# Recognition of a TlpA family reductase by a minibinder

The target is a TlpA family protein disulfide reductase from Paracoccaceae.

Target sequence: MTFPRPFALGVAAILYGAMALTANSARAGTLDASERAALEAMRADDMQKLVFHDAPRPRIAEGFEDGEGRSLGLADFAGKVVVLNLWATWCPPCRAEMPSLDRLAAKVGGDGIAVVALSTDRGGAPKVRAFFDEIGVKNLRIYTDKSNRFARQAAVMGLPVTLILDPQGREIARLTGDAHWDSEAALALLRGIAAATRDSATRGASGAAPEGHSQRLARAAAVSSEVIR

Starting minibinder: MSRIERRRIVFEAPLLLDEIYELAAEMGGPEGELIKKIAKASIEYLYKNRDGDDDEELLRFVKFIEALYAYVKAQQ

The predicted pose of the binder on its target:
């Protein structure tokens, strides 16, 4: 028994669509060479130290903890560009830049950018909390990698180091050393990165990706409205 | 030694010193307080000298740190 022509055409269209969607999903949110070059040209002052990778590095699977000891990972930040700062209270340049990271967090909260200061302190959240209280940090949340397993998987060779992660948690750029994170140069570049990763995601339009904080909002929205689109 | 290998040592040594600091805090008393101060000062020294070129001095300092760790672990 042969299938009708309309049925055969429908199956072929579905297969081509599935293959195209799969290819686009693998490339969703990936900056192309011209986008990277444009962003590199925006680097000024301290941001000249930001090194863009030729290809995004895979998402780090190691988890970490928040200030209340809850386990989480990079998947919890899905959908956002993440400024992931690896630091410790015993690190002098880390301490020096922390106020600028706190001010950055206040300035970019509505821009689809999360600022995550991930401490490697063996003393954990109590030690970080004492330091944040001492210097008056207001906007940063406490995150800890007491075992240093995350930092090791990130191939960290010194502190501080800041990873720029795309909305899928893949590392697209890295800055070694300290910086003035709330400078106009930093804001312009980070907002440019966020815009470029949104445009690339639109170009690669694909099925749902894992989301961290936005999953919480989507769950609440799903209870009150139809999201089946 | 290479600049990369020196940077690795200068990164790893503070992690060990941070552990020494916390173990010394658990010890308590005047000796624990002294070791905490030594650990903190040692981290400051390593950061000041992370781009230095005296590899023998660095390696001697690493041996000191390892000995301090062994001592503090023996007090557990």
């Amino acid at each position: 028994m042969t299938f009708p022509r309309p049925f055969a055409l429908g199956v072929a269209a579905i297969l081509y669509g599935a293959m195209a969607l799969t290819a686009n999903s693998a490339r969703a949110g990936t900056l192309d060479a011209s986008e990277r070059a444009a962003l590199e040209a925006m680097r000024a002052d301290d941001m000249q130290k930001l090194v863009f990778h030729d290809a995004p590095r895979p998402r780090i699977a190691e988890g970490f903890e928040d200030g209340e000891g809850r386990s989480l990972g990079l998947a919890d930040f899905a959908g956002k560009v993440v400024v992931l700062n690896l630091w410790a209270t015993w690190c002098p340049p880390c301490r020096a830049e922390m106020p600028s990271l706190d001010r950055l967090a206040a300035k970019v909260g509505g821009d689809g950018i999360a600022v995550v200061a991930l401490s490697t302190d063996r003393g954990g959240a109590p030690k970080v909390r004492a330091f944040f209280d001492e210097i008056g940090v207001k906007n940063l949340r406490i995150y800890t990698d007491k075992s240093n397993r995350f930092a090791r998987q990130a191939a960290v060779m010194g502190l501080p180091v800041t990873l720029i992660l795309d909305p899928q948690g893949r590392e697209i750029a890295r800055l070694t050393g300290d910086a003035h994170w709330d400078s106009e140069a930093a804001l312009a570049l980070l907002r440019g990165i966020a815009a470029a990763t949104r445009d690339s995601a639109t170009r690669g339009a694909s099925g749902a990706a894992p989301e961290g904080h936005s999953q919480r909002l989507a769950r609440a929205a799903a209870v009150s409205s139809e999201v089946i689109r | 030694m290479s600049r990369i290998e020196r940077r690795r040592i200068v990164f790893e040594a503070p992690l060990l010193l941070d552990e020494i600091y916390e173990l010394a805090a658990e010890m308590g008393g005047p000796e624990g307080e002294l070791i905490k101060k030594i650990a903190k000062a040692s981290i400051e020294y390593l950061y000041k000298n992370r781009d230095g070129d005296d590899d023998e001095e660095l390696l001697r300092f690493v041996k000191f740190i390892e000995a301090l760790y062994a001592y503090v672990k023996a007090q557990q």

All structures and binding effects described here are computed predictions, not measurements.

## The first helix near target Lys127

The first variant makes the edit Y21R in the binder's first helix, where Tyr21 only grazes target Lys127. Carrying Y21R, the binder is predicted to attach less firmly, so the starting design remains the running best. Arg21 sets a positive charge beside the lysine, and binder Asp18 loses its salt bridge to that residue. Repulsion between like charges is the likely cost.

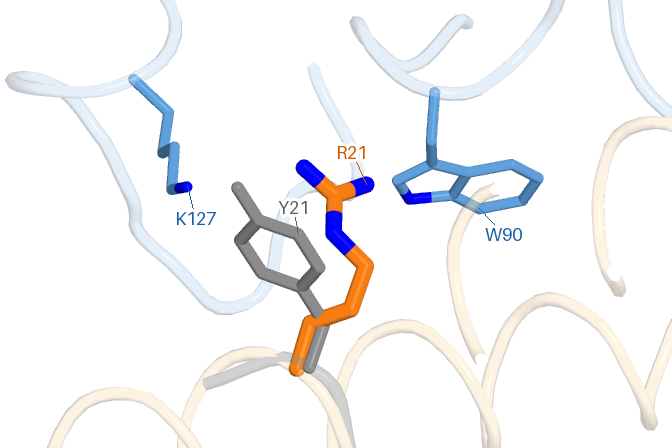
Y21R is shown with the old side chain in gray, the new one in orange, and target Trp90 and Lys127 in blue. Only one of the repeated predictions is pictured each time, with dashes for its possible hydrogen bonds; the text goes by what most predictions agree on, which may be fewer bonds.

E22Q alters the neighboring Glu22, which rests against target Arg122 and Gly123 and forms a salt bridge with Lys127. When binding is computed for this edit, it proves weaker. Gln22 keeps the packing, but neither it nor binder Asp18 pairs with the lysine. Because glutamine is close to glutamate in shape, the missing charge probably explains the difference.

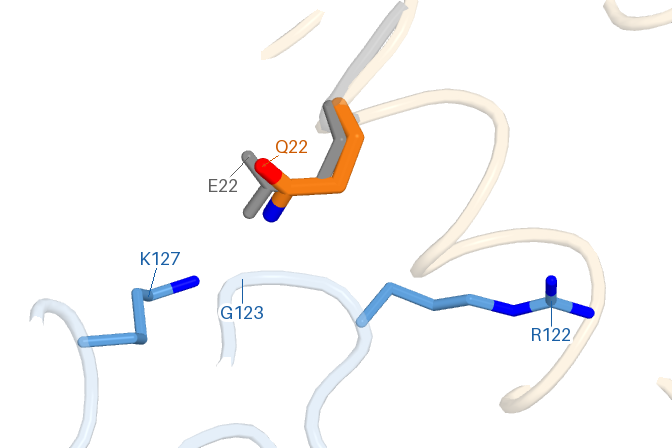
E22Q is shown with target Arg122, Gly123 and Lys127.

## Both helices at target Trp90

L15K puts lysine in place of Leu15, a first-helix residue lying against target Trp90. The predicted effect on binding is strongly detrimental. No reliable bound arrangement emerges, so there are no new contacts to examine. A charged group may be costly where leucine offered a nonpolar surface.

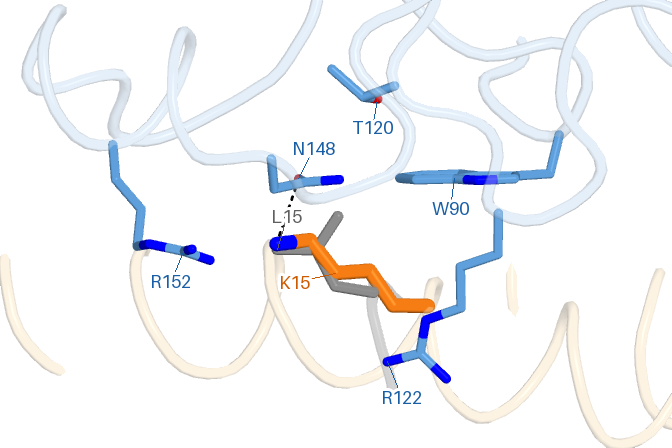
L15K is shown with target Trp90, Thr120, Arg122, Asn148 and Arg152.

On the binder's second helix, Y47W replaces Tyr47, which covers target Trp90, Cys91, Pro92 and Pro93 and hydrogen-bonds to the backbone of Leu159. With Y47W, the binder is expected to hold far less firmly. Its placement on the target becomes uncertain, possibly because the larger double ring does not fit the space that tyrosine occupies.

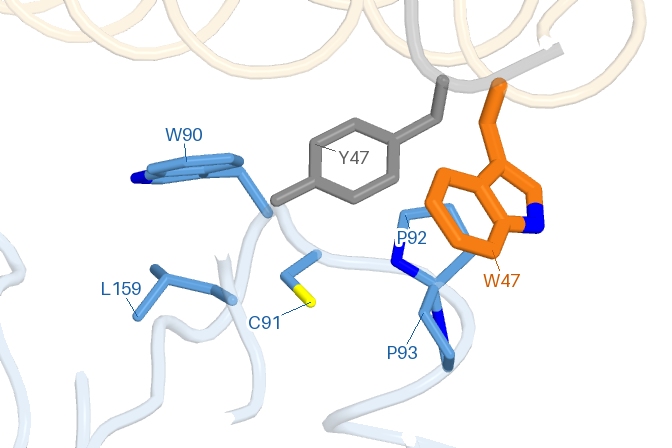
Y47W is shown with target Trp90, Cys91, Pro92, Pro93 and Leu159.

## The first helix along the target's Met157 and Arg122 loops

R8H changes binder Arg8, which just brushes target Met157. Evaluated in the model, the edit neither helps nor hurts binding appreciably, and it is not kept. His8 settles against the methionine, but this added contact seems to be worth little.

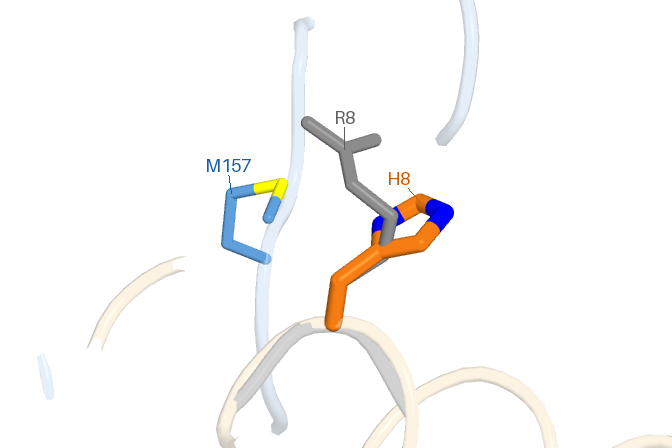
R8H is shown with target Met157.

D18W replaces binder Asp18, which lies against target Trp90 and Arg122 and hydrogen-bonds to the tryptophan and to the arginine's backbone. The aspartate also pairs with target Lys127, while sitting near the like charge of Asp121. The modelled effect of D18W on binding is severely unfavorable. The variant has no dependable pose, plausibly because a bulky indole cannot reproduce the hydrogen bonds of a compact carboxylate.

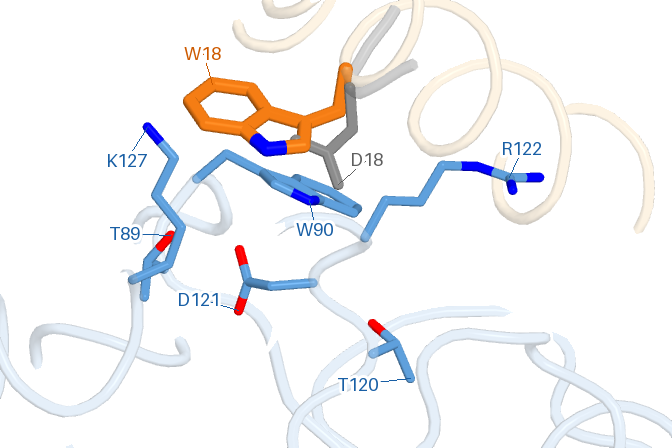
D18W is shown with target Thr89, Trp90, Thr120, Asp121, Arg122 and Lys127.

E19T shortens binder Glu19, which leans on target Arg122 and forms a salt bridge with it. Carrying E19T, the binder is predicted to attach about as firmly as before, and the running best is unchanged. Thr19 hydrogen-bonds to the same arginine, which may make up for the lost ion pair.

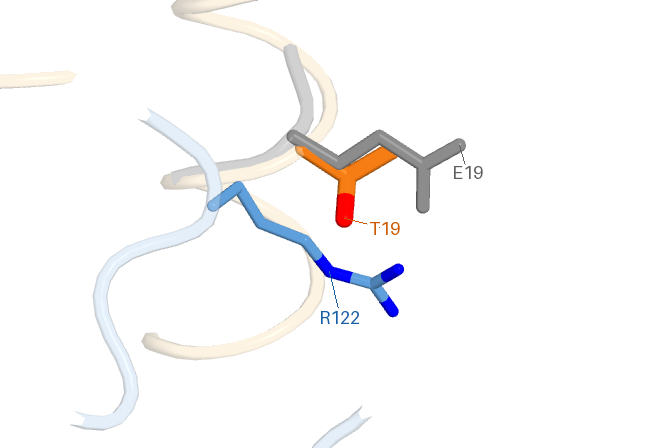
E19T is shown with target Arg122.

F11L substitutes leucine for binder Phe11, whose ring spans target Val156, Met157, Gly158 and Leu159. Binding is computed for the edit and falls sharply. Leu11 reaches only Gly158. Hydrophobic character alone appears insufficient here, and the loop probably needs the breadth of the aromatic ring to cover it.

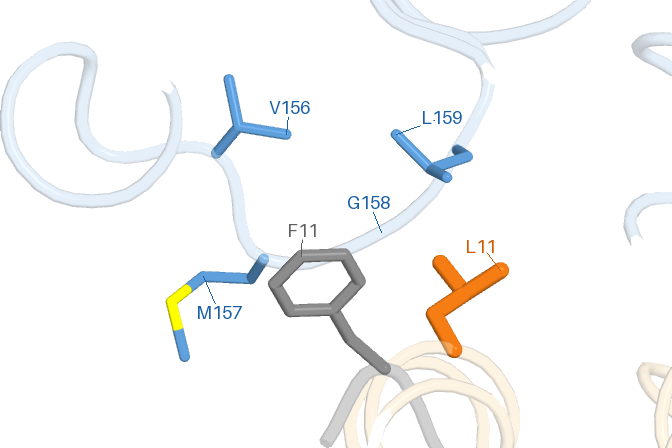
F11L is shown with target Val156, Met157, Gly158 and Leu159.

E22R reverses the charge of binder Glu22, the partner of target Lys127 that also touches Arg122 and Gly123. The predicted effect on binding is highly detrimental. No trustworthy complex is obtained, but arginine would presumably be repelled by the target's lysine and arginine. Together with E22Q, this suggests an order of preference: negative, then neutral, then positive.

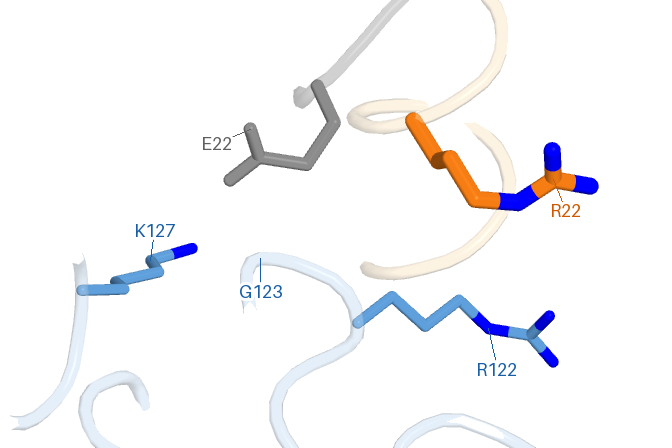
E22R is shown with target Arg122, Gly123 and Lys127.

## The target surface from Trp90 to Pro93

Y47I exchanges binder Tyr47, with its packing along target Trp90 to Pro93 and its hydrogen bond to the Leu159 backbone, for isoleucine. With this edit, the binder is expected to attach much less firmly. The model cannot place it with confidence. Isoleucine is shorter and branches close to the backbone, so it may lack the reach or shape that this surface requires.

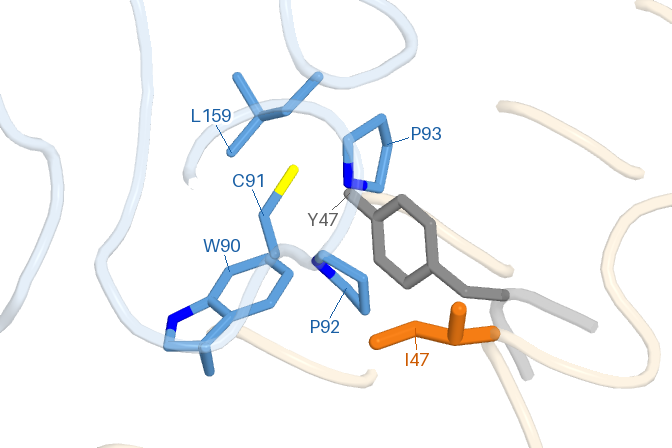
Y47I is shown with target Trp90, Cys91, Pro92, Pro93 and Leu159.

P14L, again made on the starting design, replaces Pro14, a first-helix residue in contact with target Trp90. Evaluation predicts that the edit helps binding, and this variant becomes the running best. Leu14 touches the same tryptophan, while binder Asp18 loses its salt bridge to target Lys127, so the contacts alone do not explain the gain. Leucine may fit the indole better, or steady the helix by supplying the backbone amide hydrogen that proline lacks.

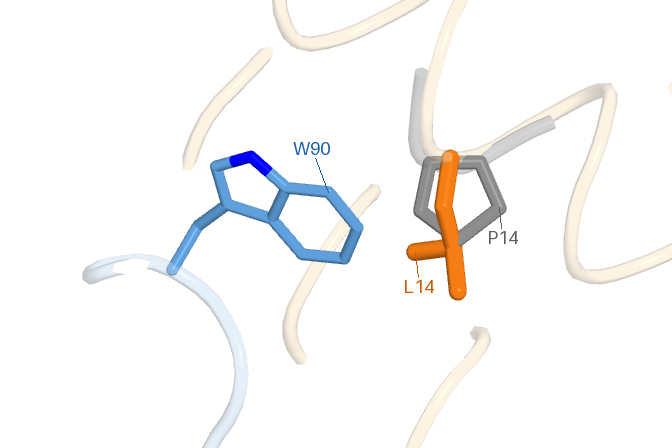
P14L is shown with target Trp90.

With Leu14 in place, I43E changes second-helix Ile43, which also rests on target Trp90. The computed effect on binding is unfavorable, and the edit is dropped. Glu43 still meets the tryptophan, but holding a carboxylate against a largely nonpolar ring probably costs it some hydration.

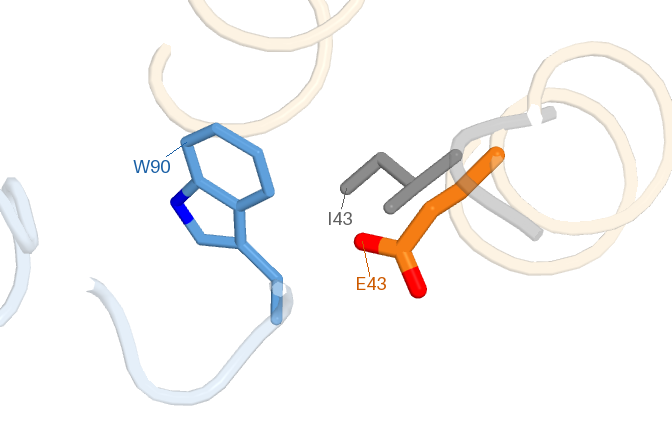
I43E is shown with target Trp90.

Y47M puts methionine in place of binder Tyr47, which in the running best still covers target Trp90 to Pro93 and bonds to the Leu159 backbone. Carrying Y47M, the binder is predicted to attach more firmly, so the edit joins P14L in the running best. Met47 lies on target Cys91, Pro92 and Pro93, and binder Arg50 takes over the hydrogen bond to Leu159. Neither Met47 nor binder Leu15 now rests on target Trp90.

A flexible, unbranched chain may follow this surface better than tyrosine, tryptophan or isoleucine. The comparison is imperfect, since the last two were tried with Pro14 still present.

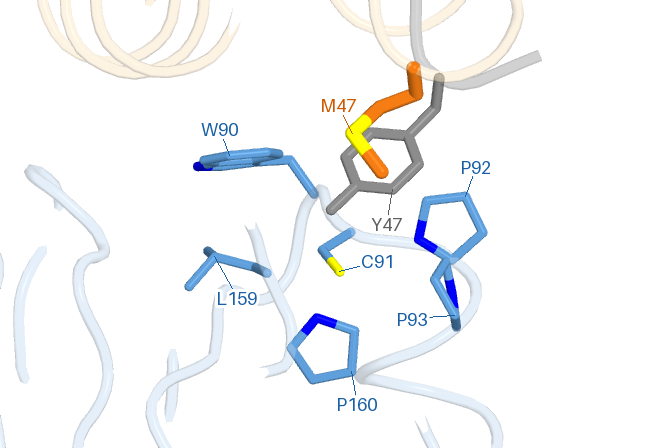
Y47M is shown with target Trp90, Cys91, Pro92, Pro93, Leu159 and Pro160.

## The first helix at target Asn148 and Arg122

L15Y enlarges binder Leu15, which now sits against target Asn148. When binding is modelled, the edit hurts it greatly. Tyr15 nevertheless keeps the Asn148 contact, touches and hydrogen-bonds to target Arg122, and bonds to the backbones of Lys146 and Ser147. Binder Asp18 also gains contact with that arginine. These additions do not explain the loss, although fitting the larger ring and burying its hydroxyl may cost more than the new bonds return.

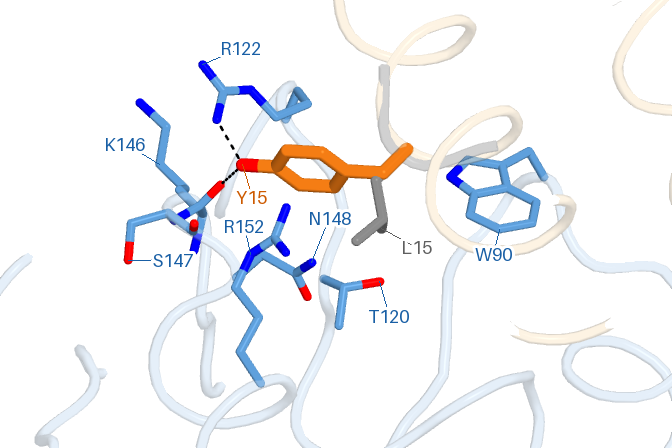
L15Y is shown with target Trp90, Thr120, Arg122, Lys146, Ser147, Asn148 and Arg152.

D18T alters binder Asp18, which still lies on target Trp90, near Asp121, and hydrogen-bonds to the tryptophan and the Arg122 backbone. The predicted effect on binding is very damaging, and no reliable pose is found. Since both small threonine and large tryptophan fare badly, the carboxylate's hydrogen bonds probably matter more than size, outweighing any repulsion from target Asp121.

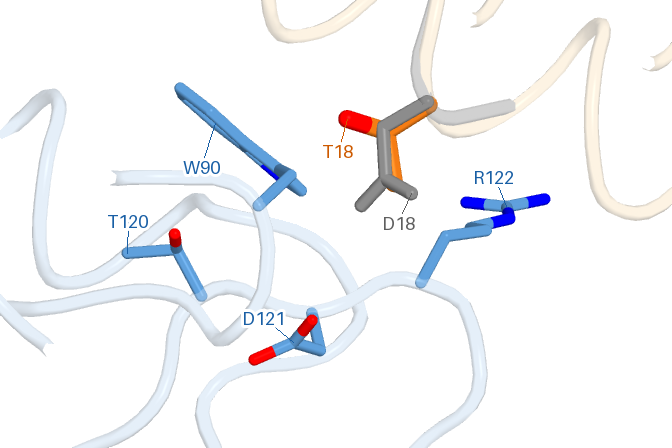
D18T is laid onto the earlier design's pose, with target Trp90, Thr120, Asp121 and Arg122.

L15K is now made alongside P14L and Y47M, where binder Leu15 contacts target Asn148 instead of Trp90. With this edit, the binder is expected to attach far less firmly than the running best. Its position is again unresolved, suggesting that lysine is poorly tolerated here whichever residue the leucine touches.

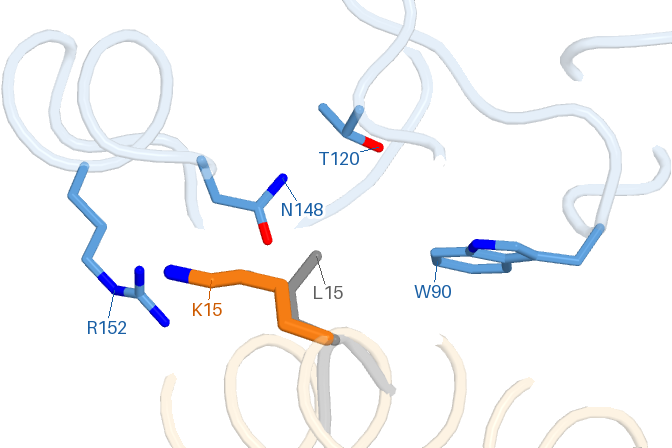
L15K is laid onto the earlier design's pose, with target Trp90, Thr120, Asn148 and Arg152.

## The interface as a whole

The best design overall carries P14L and Y47M. It is predicted to bind far better than the starting design, and its interface is modelled with confidence.

Final sequence: MSRIERRRIVFEALLLLDEIYELAAEMGGPEGELIKKIAKASIEYLMKNRDGDDDEELLRFVKFIEALYAYVKAQQ

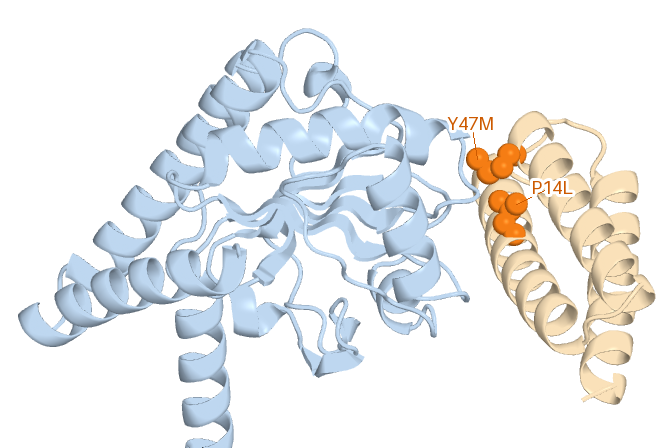
The final complex is shown with the target in pale blue, the binder in pale orange, and the side chains changed by P14L and Y47M as orange spheres.

The predictions favor a binder that covers the target's loops with well-fitted nonpolar side chains. Binder Leu14 and Ile43 meet target Trp90, flexible Met47 follows target Cys91 to Pro93, and aromatic Phe11 spans target Val156 to Leu159. Binder position 15 does better with leucine than with lysine or tyrosine.

Among the binder's polar residues, the predictions favor aspartate at 18, for its hydrogen bonds to target Trp90 and the Arg122 backbone, and a negative charge at 22, opposite target Lys127. Positions 8 and 19 appear more forgiving, accepting histidine and threonine respectively. The changes to avoid in the binder are positive charge at 15, 21 or 22, an acid at 43, a smaller side chain at 11, and probably a very bulky or β-branched residue at 47.